# Minibinder design against a GreA/GreB C-terminal domain protein

The target is a transcription elongation factor GreA/GreB C-terminal domain-containing protein from Flavobacteriaceae.

Target sequence: MKYGKIIIDKKELETLKHLFSNSHNKNDKTYRLSFEKLIDELKEAKVLDSAKIPEDIVRFNSIVTIKTAFDKERTYQIVTPEKSDVANNKISVLAPMGLALFGYAQNDKINWQFPTGISTIEIISVKN

Starting minibinder: DKEEYAKRIKEKILRYARNGNFEEARKLAYRAIMLFDVFDEKAYKIIYEAYDEYERIYKEANQ

Co-folded model of the target and the binder:
Amino acid sequence: MKYGKIIIDKKELETLKHLFSNSHNKNDKTYRLSFEKLIDELKEAKVLDSAKIPEDIVRFNSIVTIKTAFDKERTYQIVTPEKSDVANNKISVLAPMGLALFGYAQNDKINWQFPTGISTIEIISVKN
Amino acid sequence: DKEEYAKRIKEKILRYARNGNFEEARKLAYRAIMLFDVFDEKAYKIIYEAYDEYERIYKEANQ
């Protein structure tokens, strides 16, 4: 973890809080694990004004290239739920992938719980 | 349409599985689970149905 903690834009944190307030009643295991992990990371997050956010941080509208142990490199744009379009690689921040990546930096490695066990998601590039 | 796209992904997962291409079926199923918003309930349900059916096919082929 390049910065030691996730980094979040102050205004985007408020957006996340509004989105999360409407999502607390889901029983899906993959979603809950992803959600709880992000909530724990937010407790220690560095919250900055927009102008101070490093250029390599995953945030809303970031175009992110990732690699996992079982798949080739894939590129996604992280968006709000209403803008999601999986066919065009626009991934809701509330999808498990969005929850996993948000606030991390380029070159970070994220341990993630897959159905077969814990594996690593590597952030290859972030474009903002 | 998110629901229609989920149906196409399901068809592809199951086509791989029925052809014995279990590695590709699993990769696609895992990716789909990570990419679909749980609050798009109809689409998300289709993806989990695909994963569940893939697992049944895989287990039967490997018994």
């Amino acid at each position: 973890m390049k910065y030691g903690k996730i980094i979040i834009d102050k205004k985007e944190l408020e957006t996340l809080k509004h989105l999360f307030s409407n999502s607390h009643n889901k029983n899906d295991k993959t979603y809950r694990l992803s959600f709880e992990k992000l909530i724990d990371e937010l407790k220690e997050a560095k919250v900055l004004d927009s102008a101070k956010i490093p250029e390599d941080i995953v945030r809303f509208n970031s175009i992110v290239t990732i690699k996992t142990a079982f798949d080739k490199e894939r590129t996604y744009q992280i968006v709000t739920p209403e803008k999601s379009d999986v066919a065009n690689n626009k991934i809701s921040v509330l999808a498990p992938m969005g929850l996993a990546l948000f606030g991390y930096a380029q070159n970070d490695k994220i341990n993630w719980q897959f159905p077969t066990g814990i594996s690593t998601i590597e952030i290859i590039s972030v474009k903002n | 349409d998110k629901e229609e796209y989920a149906k196409r992904i399901k068809e592809k997962i199951l086509r791989y599985a029925r052809n014995g291409n279990f590695e590709e079926a699993r990769k696609l199923a895992y990716r789909a689970i990570m990419l679909f918003d749980v609050f798009d309930e109809k689409a998300y349900k289709i993806i989990y149905e695909a994963y569940d059916e893939y697992e049944r096919i895989y287990k039967e082929a490997n018994q």

All structures and binding changes here come from a model's prediction of each variant's interface, and none is measured.

## The binder's loop and first helix

Step 1 is p.Asp37Glu, in the loop between the binder's second and third helices. Asp37 hydrogen bonds to target Ser92 and lies against Ser92 and Leu94. Predicted affinity falls, and the starting sequence remains the working design. Glu37 keeps the hydrogen bond but rests on target Ala95 instead, while binder Lys2 loses its bond to target Ser84. The extra methylene may push the loop out of a close fit.

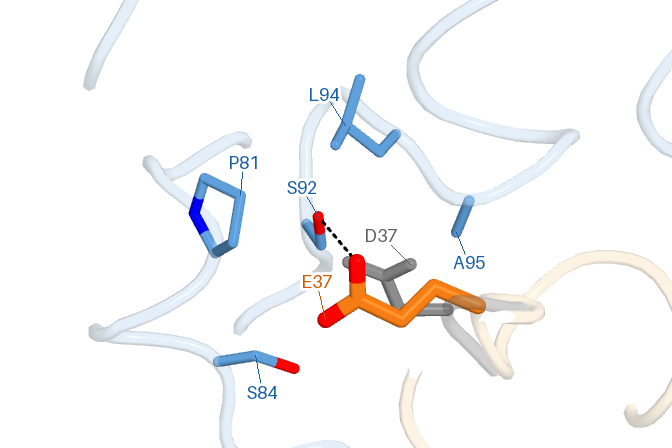
The p.Asp37Glu edit near target Ser92, Leu94 and Ala95, with the old side chain in gray, the new one in orange and target residues in blue. The close-ups each come from a single predicted structure, whose polar contacts are dashed; the text counts only contacts that most of the models share.

Step 2, p.Lys2Ile, replaces the helix 1 lysine that hydrogen bonds to target Ser84. The calculation disfavors it, so Lys2 stays. Ile2 leans on target Val86, but its side chain cannot hydrogen bond and may be too nonpolar for this spot.

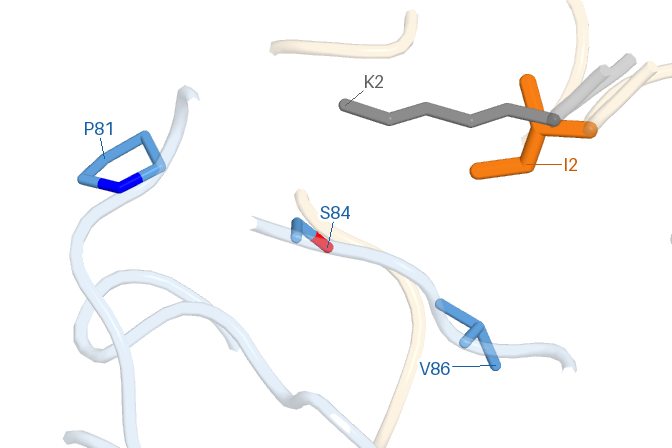
The p.Lys2Ile edit with target Pro81, Ser84 and Val86.

## Helix 3 and target Asp28

In step 3, p.Tyr44Arg changes a helix 3 tyrosine that sits against target Asp28 and hydrogen bonds to it. Predicted affinity rises, and this variant becomes the working design. Arg44 forms a salt bridge with Asp28, and pairing opposite charges is the likely source of the gain. Neighboring contacts shift too: binder Tyr48 settles against Asp28, while binder Val38 leaves it and meets target Leu94.

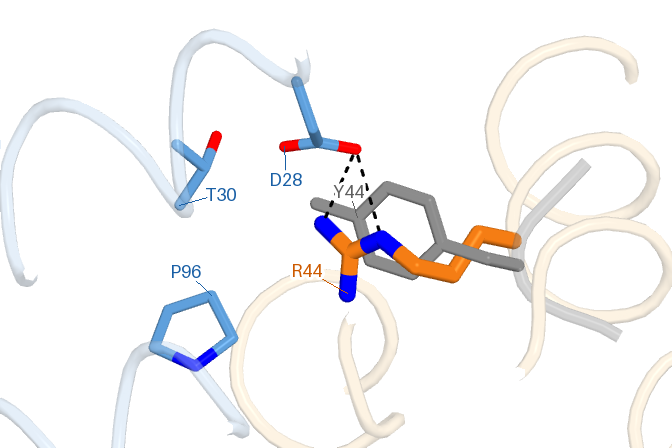
The p.Tyr44Arg edit with target Asp28, Thr30 and Pro96.

## Helix 2 and the loop that follows it

Step 4 tries p.Asp37Phe, at the aspartate that touches and hydrogen bonds to target Ser92. The edit is predicted to be strongly deleterious and is dropped. The model cannot place this binder with confidence, so there are no new contacts to interpret. A bulky ring with no hydrogen-bonding group plausibly fails to fit where the short carboxylate sat.

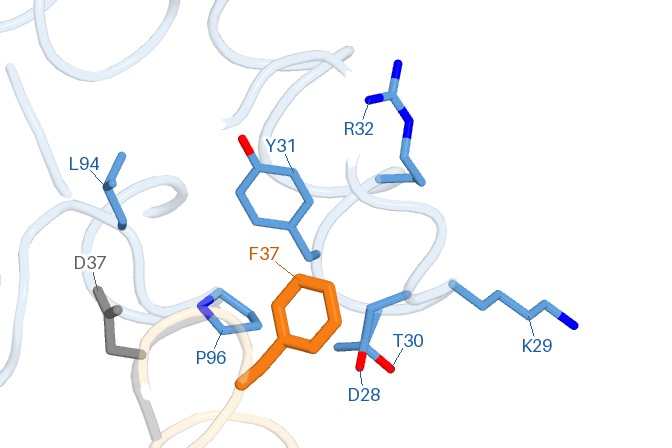
The p.Asp37Phe variant laid onto the earlier design's pose, with target residues including Tyr31, Leu94 and Pro96.

Step 5 is p.Arg31Gln in helix 2. Binder Arg31 forms a salt bridge with target Asp71 and lies along target Arg74, despite their like charges. Predicted affinity falls, and the arginine is retained. Gln31 makes no consistent contact with the target. Removing the repulsion apparently does not repay losing both the salt bridge and the packing.

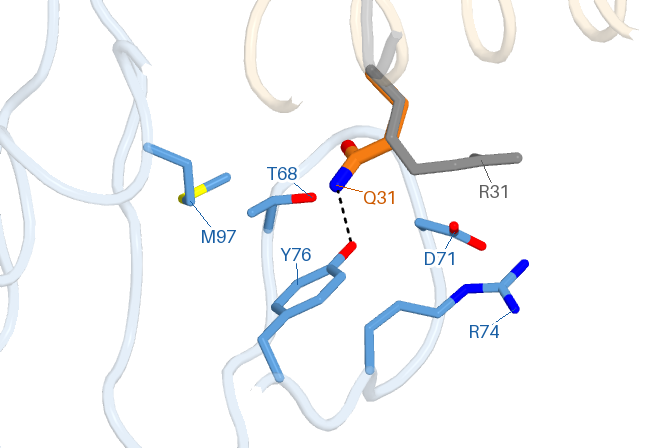
The p.Arg31Gln edit with target residues including Asp71, Arg74 and Tyr76.

Step 6 combines p.Leu35Asn and p.Asp37Arg. Leu35, at the end of helix 2, nestles among target Tyr76, Val86, Ile91 and Met97, and Asp37 bonds to target Ser92. The pair is strongly disfavored by the calculation and is discarded. No reliable binding arrangement emerges. An amide in a hydrophobic patch and a long cation in place of a short acid could each be responsible.

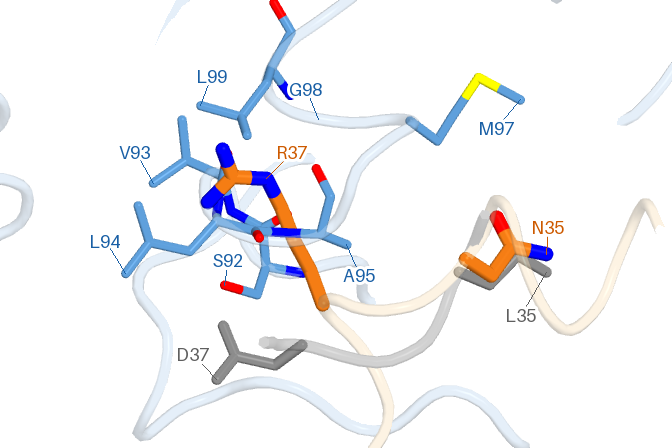
The p.Leu35Asn and p.Asp37Arg variant laid onto the earlier design's pose, with target residues including Ser92, Leu94 and Met97.

Step 7, p.Phe39Asn, replaces a loop aromatic resting on target Asn22, Ser23, Lys26 and Leu94. It is predicted to be neutral, and the working design keeps Phe39. Asn39 lies against target Ser23 and His24, hydrogen bonding to the serine and to the histidine's backbone. Binder Val38 gains a backbone bond to target Leu94, while binder Glu41 loses its salt bridge to target Lys26. The new polar contacts seem roughly to offset what is lost.

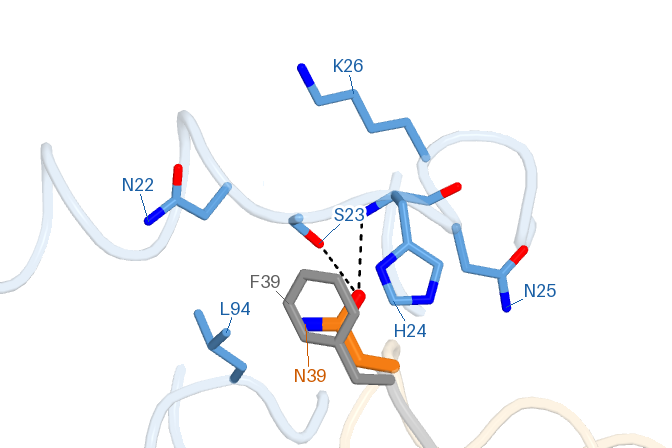
The p.Phe39Asn edit with target residues including Ser23, His24, Lys26 and Leu94.

Step 8 makes adjacent loop edits, p.Asp37Gln and p.Val38Met. Asp37 engages target Ser92, and Val38 fits against target Lys26, Tyr31 and Leu94. Predicted affinity falls sharply, and neither edit is kept. The variant's placement on the target is uncertain. Both side chains grow longer, which may crowd the loop, though their effects cannot be separated.

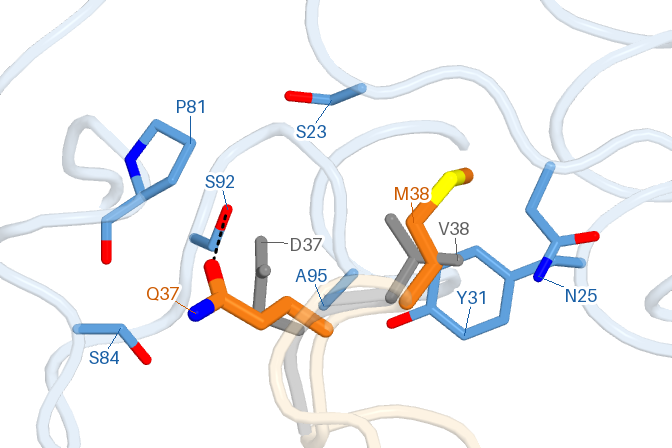
The p.Asp37Gln and p.Val38Met edits with target residues including Tyr31, Ser92 and Ala95.

## Contacts across the three helices

Step 9 pairs p.Lys2Gln with p.Met34Trp. In the working design, Lys2 rests on target Ser84. Met34, in helix 2, sits against target Pro96, Met97 and Trp112 and shares a backbone hydrogen bond with Met97. The calculation disfavors the pair, which is set aside. Gln2 hydrogen bonds to Ser84 and the backbone of target Val86, while Trp34 keeps the methionine's contacts and extends to target Ala100, Phe114 and Ile121. These added contacts do not explain the loss, and either edit could be its source.

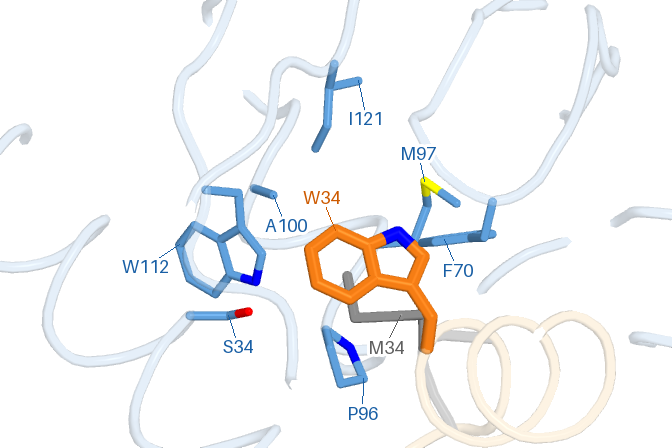
The p.Met34Trp edit with target residues including Pro96, Met97, Trp112 and Ile121.

Step 10 brings together p.Arg31Gln and p.Tyr48Arg. Binder Arg31 pairs with target Asp71 and lies along Arg74, while Tyr48, in helix 3, touches and hydrogen bonds to target Asp28. The combination is predicted to be strongly deleterious and goes no further. Gln31 now hydrogen bonds to Asp71, and Arg48 forms a salt bridge with Asp28. The drop exceeds that of p.Arg31Gln alone, suggesting that Arg48 adds a cost in this setting, perhaps by competing with binder Arg44 for the same carboxylate.

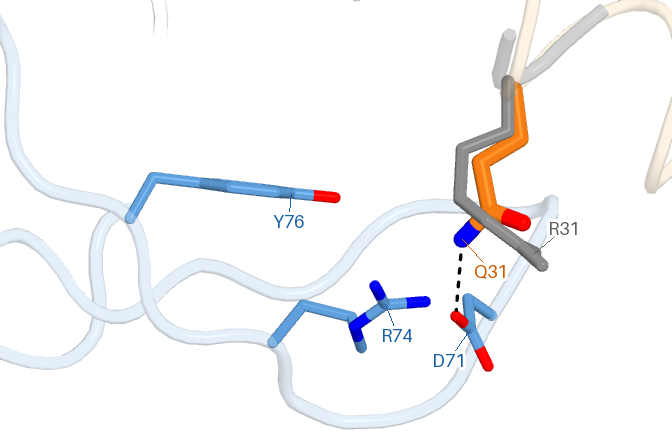
The p.Arg31Gln edit with target Asp71, Arg74 and Tyr76.

Step 11 consists of p.Tyr30Phe and p.Arg31Trp in helix 2. Binder Tyr30 rests on target Pro115, and Arg31 spans target Asp71 and Arg74. Predicted affinity is essentially unchanged, so the working design stands. Phe30 turns to target Phe70, Met97 and Phe114. Trp31 covers target Ile66, Thr68, Arg74 and Met97 and hydrogen bonds to Asp71. Broader packing by the two rings may compensate for the missing salt bridge.

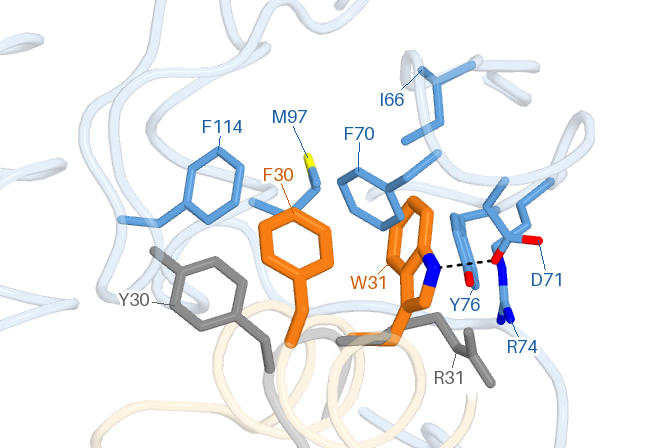
The p.Tyr30Phe and p.Arg31Trp edits with target residues including Phe70, Asp71, Arg74 and Phe114.

Step 12 is p.Lys2Thr, at the lysine lying against target Ser84. The calculation is indifferent to it, and Lys2 remains. Thr2 has no lasting contact with the target, and farther away binder Tyr30 shifts from target Pro115 to Phe70. The lysine's own contact thus appears dispensable, at least when the replacement is small and polar.

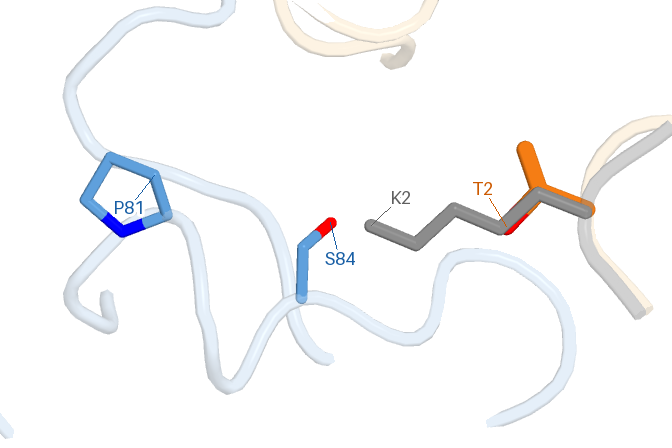
The p.Lys2Thr edit with target Pro81 and Ser84.

Step 13 introduces p.Phe36Glu and p.Tyr48Glu. Phe36, in the loop, leans on target Val86, and Tyr48 hydrogen bonds to target Asp28 and rests against it. Predicted affinity falls steeply, and both edits are dropped. The model finds no convincing complex. One new carboxylate would face a hydrophobic valine and the other a like charge, so either could be at fault.

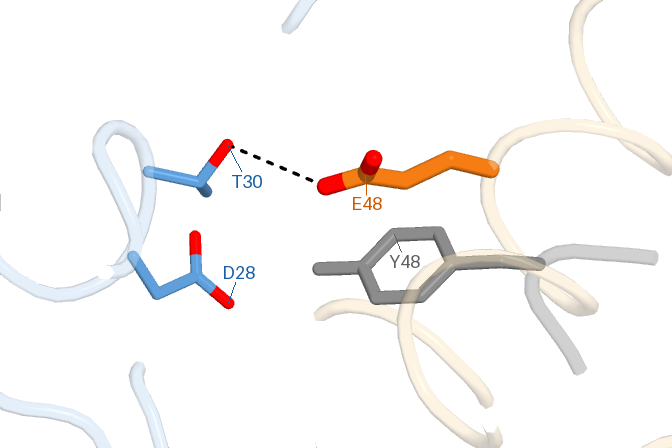
The p.Tyr48Glu edit with target Asp28 and Thr30.

In step 14, p.Tyr5Phe removes the hydroxyl from a helix 1 ring that lies over target Val86 and Ala87. The edit is predicted to be neutral and is not carried forward. Phe5 covers the same residues, which suggests that the ring supplies the contact and the hydroxyl adds little.

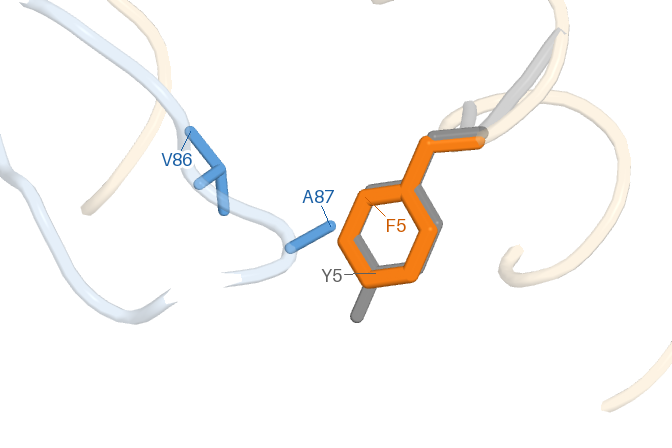
The p.Tyr5Phe edit with target Val86 and Ala87.

## Around target Ser92, Ser84 and Phe70

Step 15, p.Asp37Met, puts a flexible nonpolar side chain in place of the hydrogen-bonding partner of target Ser92. It is strongly disfavored by the calculation, and Asp37 stays. The binder cannot be positioned with any certainty. Together with the glutamate and phenylalanine results, this suggests that both the short reach and the polar tip of aspartate matter.

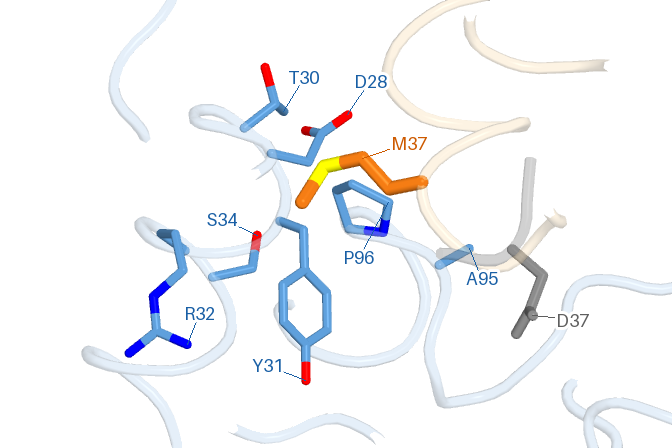
The p.Asp37Met variant laid onto the earlier design's pose, with target residues including Tyr31, Ala95 and Pro96.

Step 16 edits helix 2 with p.Lys27Asp and p.Leu35Thr. Lys27 lies against target Phe70, and Leu35 contacts target Tyr76, Val86, Ile91 and Met97. The pair is predicted to be beneficial, and both edits join Arg44 in the working design. Asp27 still touches Phe70, while Thr35 keeps Tyr76 and Ile91 but no longer reaches Val86 or Met97. The contacts offer no clear explanation. A smaller residue at position 35 might let the helix seat more comfortably, but neither edit is tested alone.

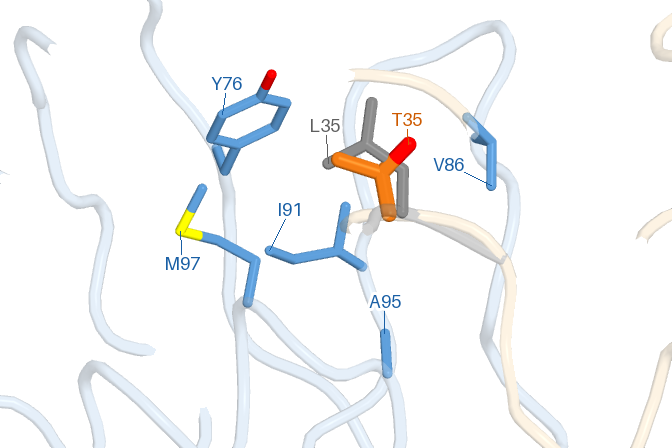
The p.Leu35Thr edit with target residues including Tyr76, Val86, Ile91 and Met97.

Step 17 is p.Lys2Leu. By now, Lys2 only grazes target Pro81 and Ser84. Predicted affinity falls sharply, and the edit is rejected. The model yields no trustworthy arrangement of the two chains. The loss of so faint a contact does not account for a drop this large, although it echoes the isoleucine result in pointing away from branched hydrophobic side chains here.

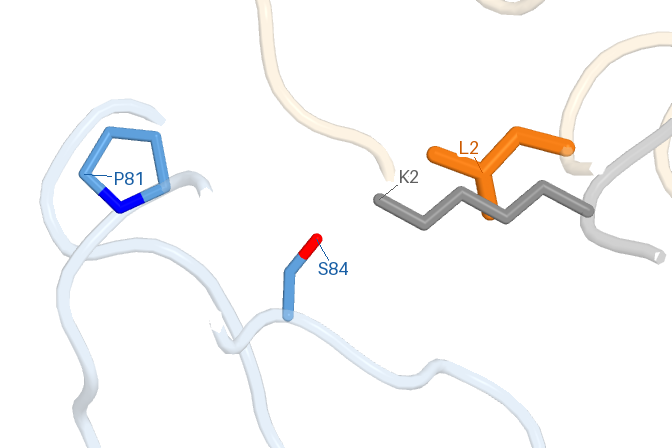
The p.Lys2Leu edit with target Pro81 and Ser84.

Step 18 combines p.Asp27Ser and p.Arg31His. Binder Asp27 touches target Phe70, and Arg31 lies against target Asp71 and Arg74, forming a salt bridge with the former. Predicted affinity holds about level, and the working design is unchanged. Ser27 hydrogen bonds to Asp71 and the Phe70 backbone, while His31 rests on Arg74 and target Tyr76 and hydrogen bonds to the tyrosine. These interactions may together stand in for the salt bridge.

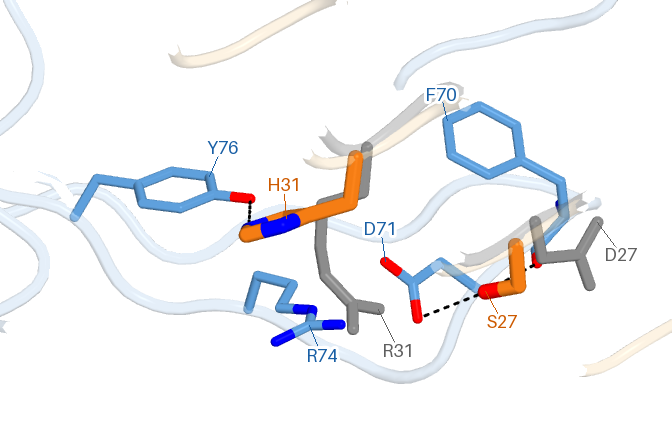
The p.Asp27Ser and p.Arg31His edits with target Phe70, Asp71, Arg74 and Tyr76.

Step 19 tries p.Asp27Arg with p.Phe36Met, replacing residues that rest on target Phe70 and Val86, respectively. The pair is predicted to be neutral and is not adopted. Arg27 lies against target Asp71 without forming a salt bridge, and Met36 maintains the contact with Val86. Unless the edits cancel each other, position 27 seems not to need a negative charge, and position 36 can use a nonaromatic hydrophobe.

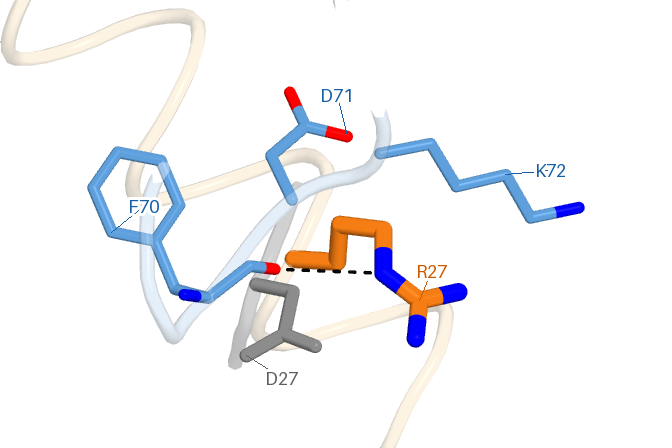
The p.Asp27Arg edit with target Phe70, Asp71 and Lys72.

## What the predictions favor on this target

The best design overall is the one from step 16, carrying p.Lys27Asp, p.Leu35Thr and p.Tyr44Arg. Its predicted affinity is far above that of the starting design, and its interface is modelled with confidence.

Final minibinder: DKEEYAKRIKEKILRYARNGNFEEARDLAYRAIMTFDVFDEKARKIIYEAYDEYERIYKEANQ

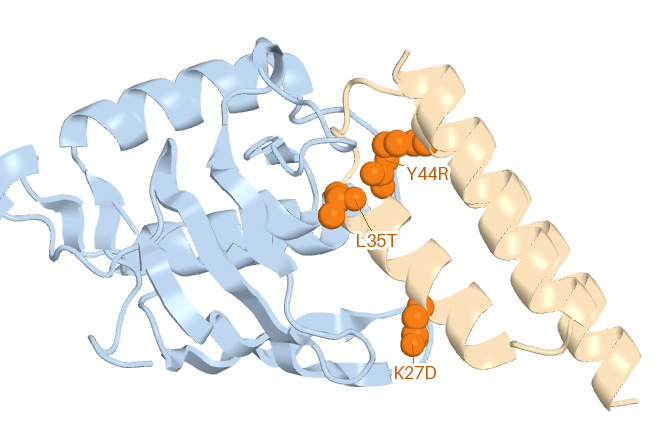
The whole final complex, with the target in pale blue, the binder in pale orange and side chains that differ from the start as orange spheres.

The predictions most clearly favor a short aspartate at binder position 37, hydrogen bonded to target Ser92. Even glutamate is disfavored, and every variant with another replacement fares far worse. At target Asp28, they favor arginine at binder position 44 with tyrosine beside it at 48. Charged replacements at 48 appear only in strongly disfavored pairs.

The modelled hydrophobic center is binder Met34, against target Pro96, Met97, Trp112 and Phe114. It is flanked by binder Thr35 on target Tyr76 and Ile91, and by binder Val38 on target Lys26, Tyr31 and Leu94. Variants that enlarge position 34 or 38 lose predicted affinity, though each carries another edit. Target Val86 is well served by an aromatic ring at binder position 5 and a hydrophobic side chain at 36.

Binder position 31 seems to need sustained contact with the target's Asp71 and Arg74 region. Arginine provides it, tryptophan and histidine are tolerated alongside their partner edits, and glutamine is disfavored. Binder positions 27 and 39 appear more permissive. At binder position 2, the predictions favor lysine or threonine and argue against isoleucine and leucine, however marginal that position's contact looks.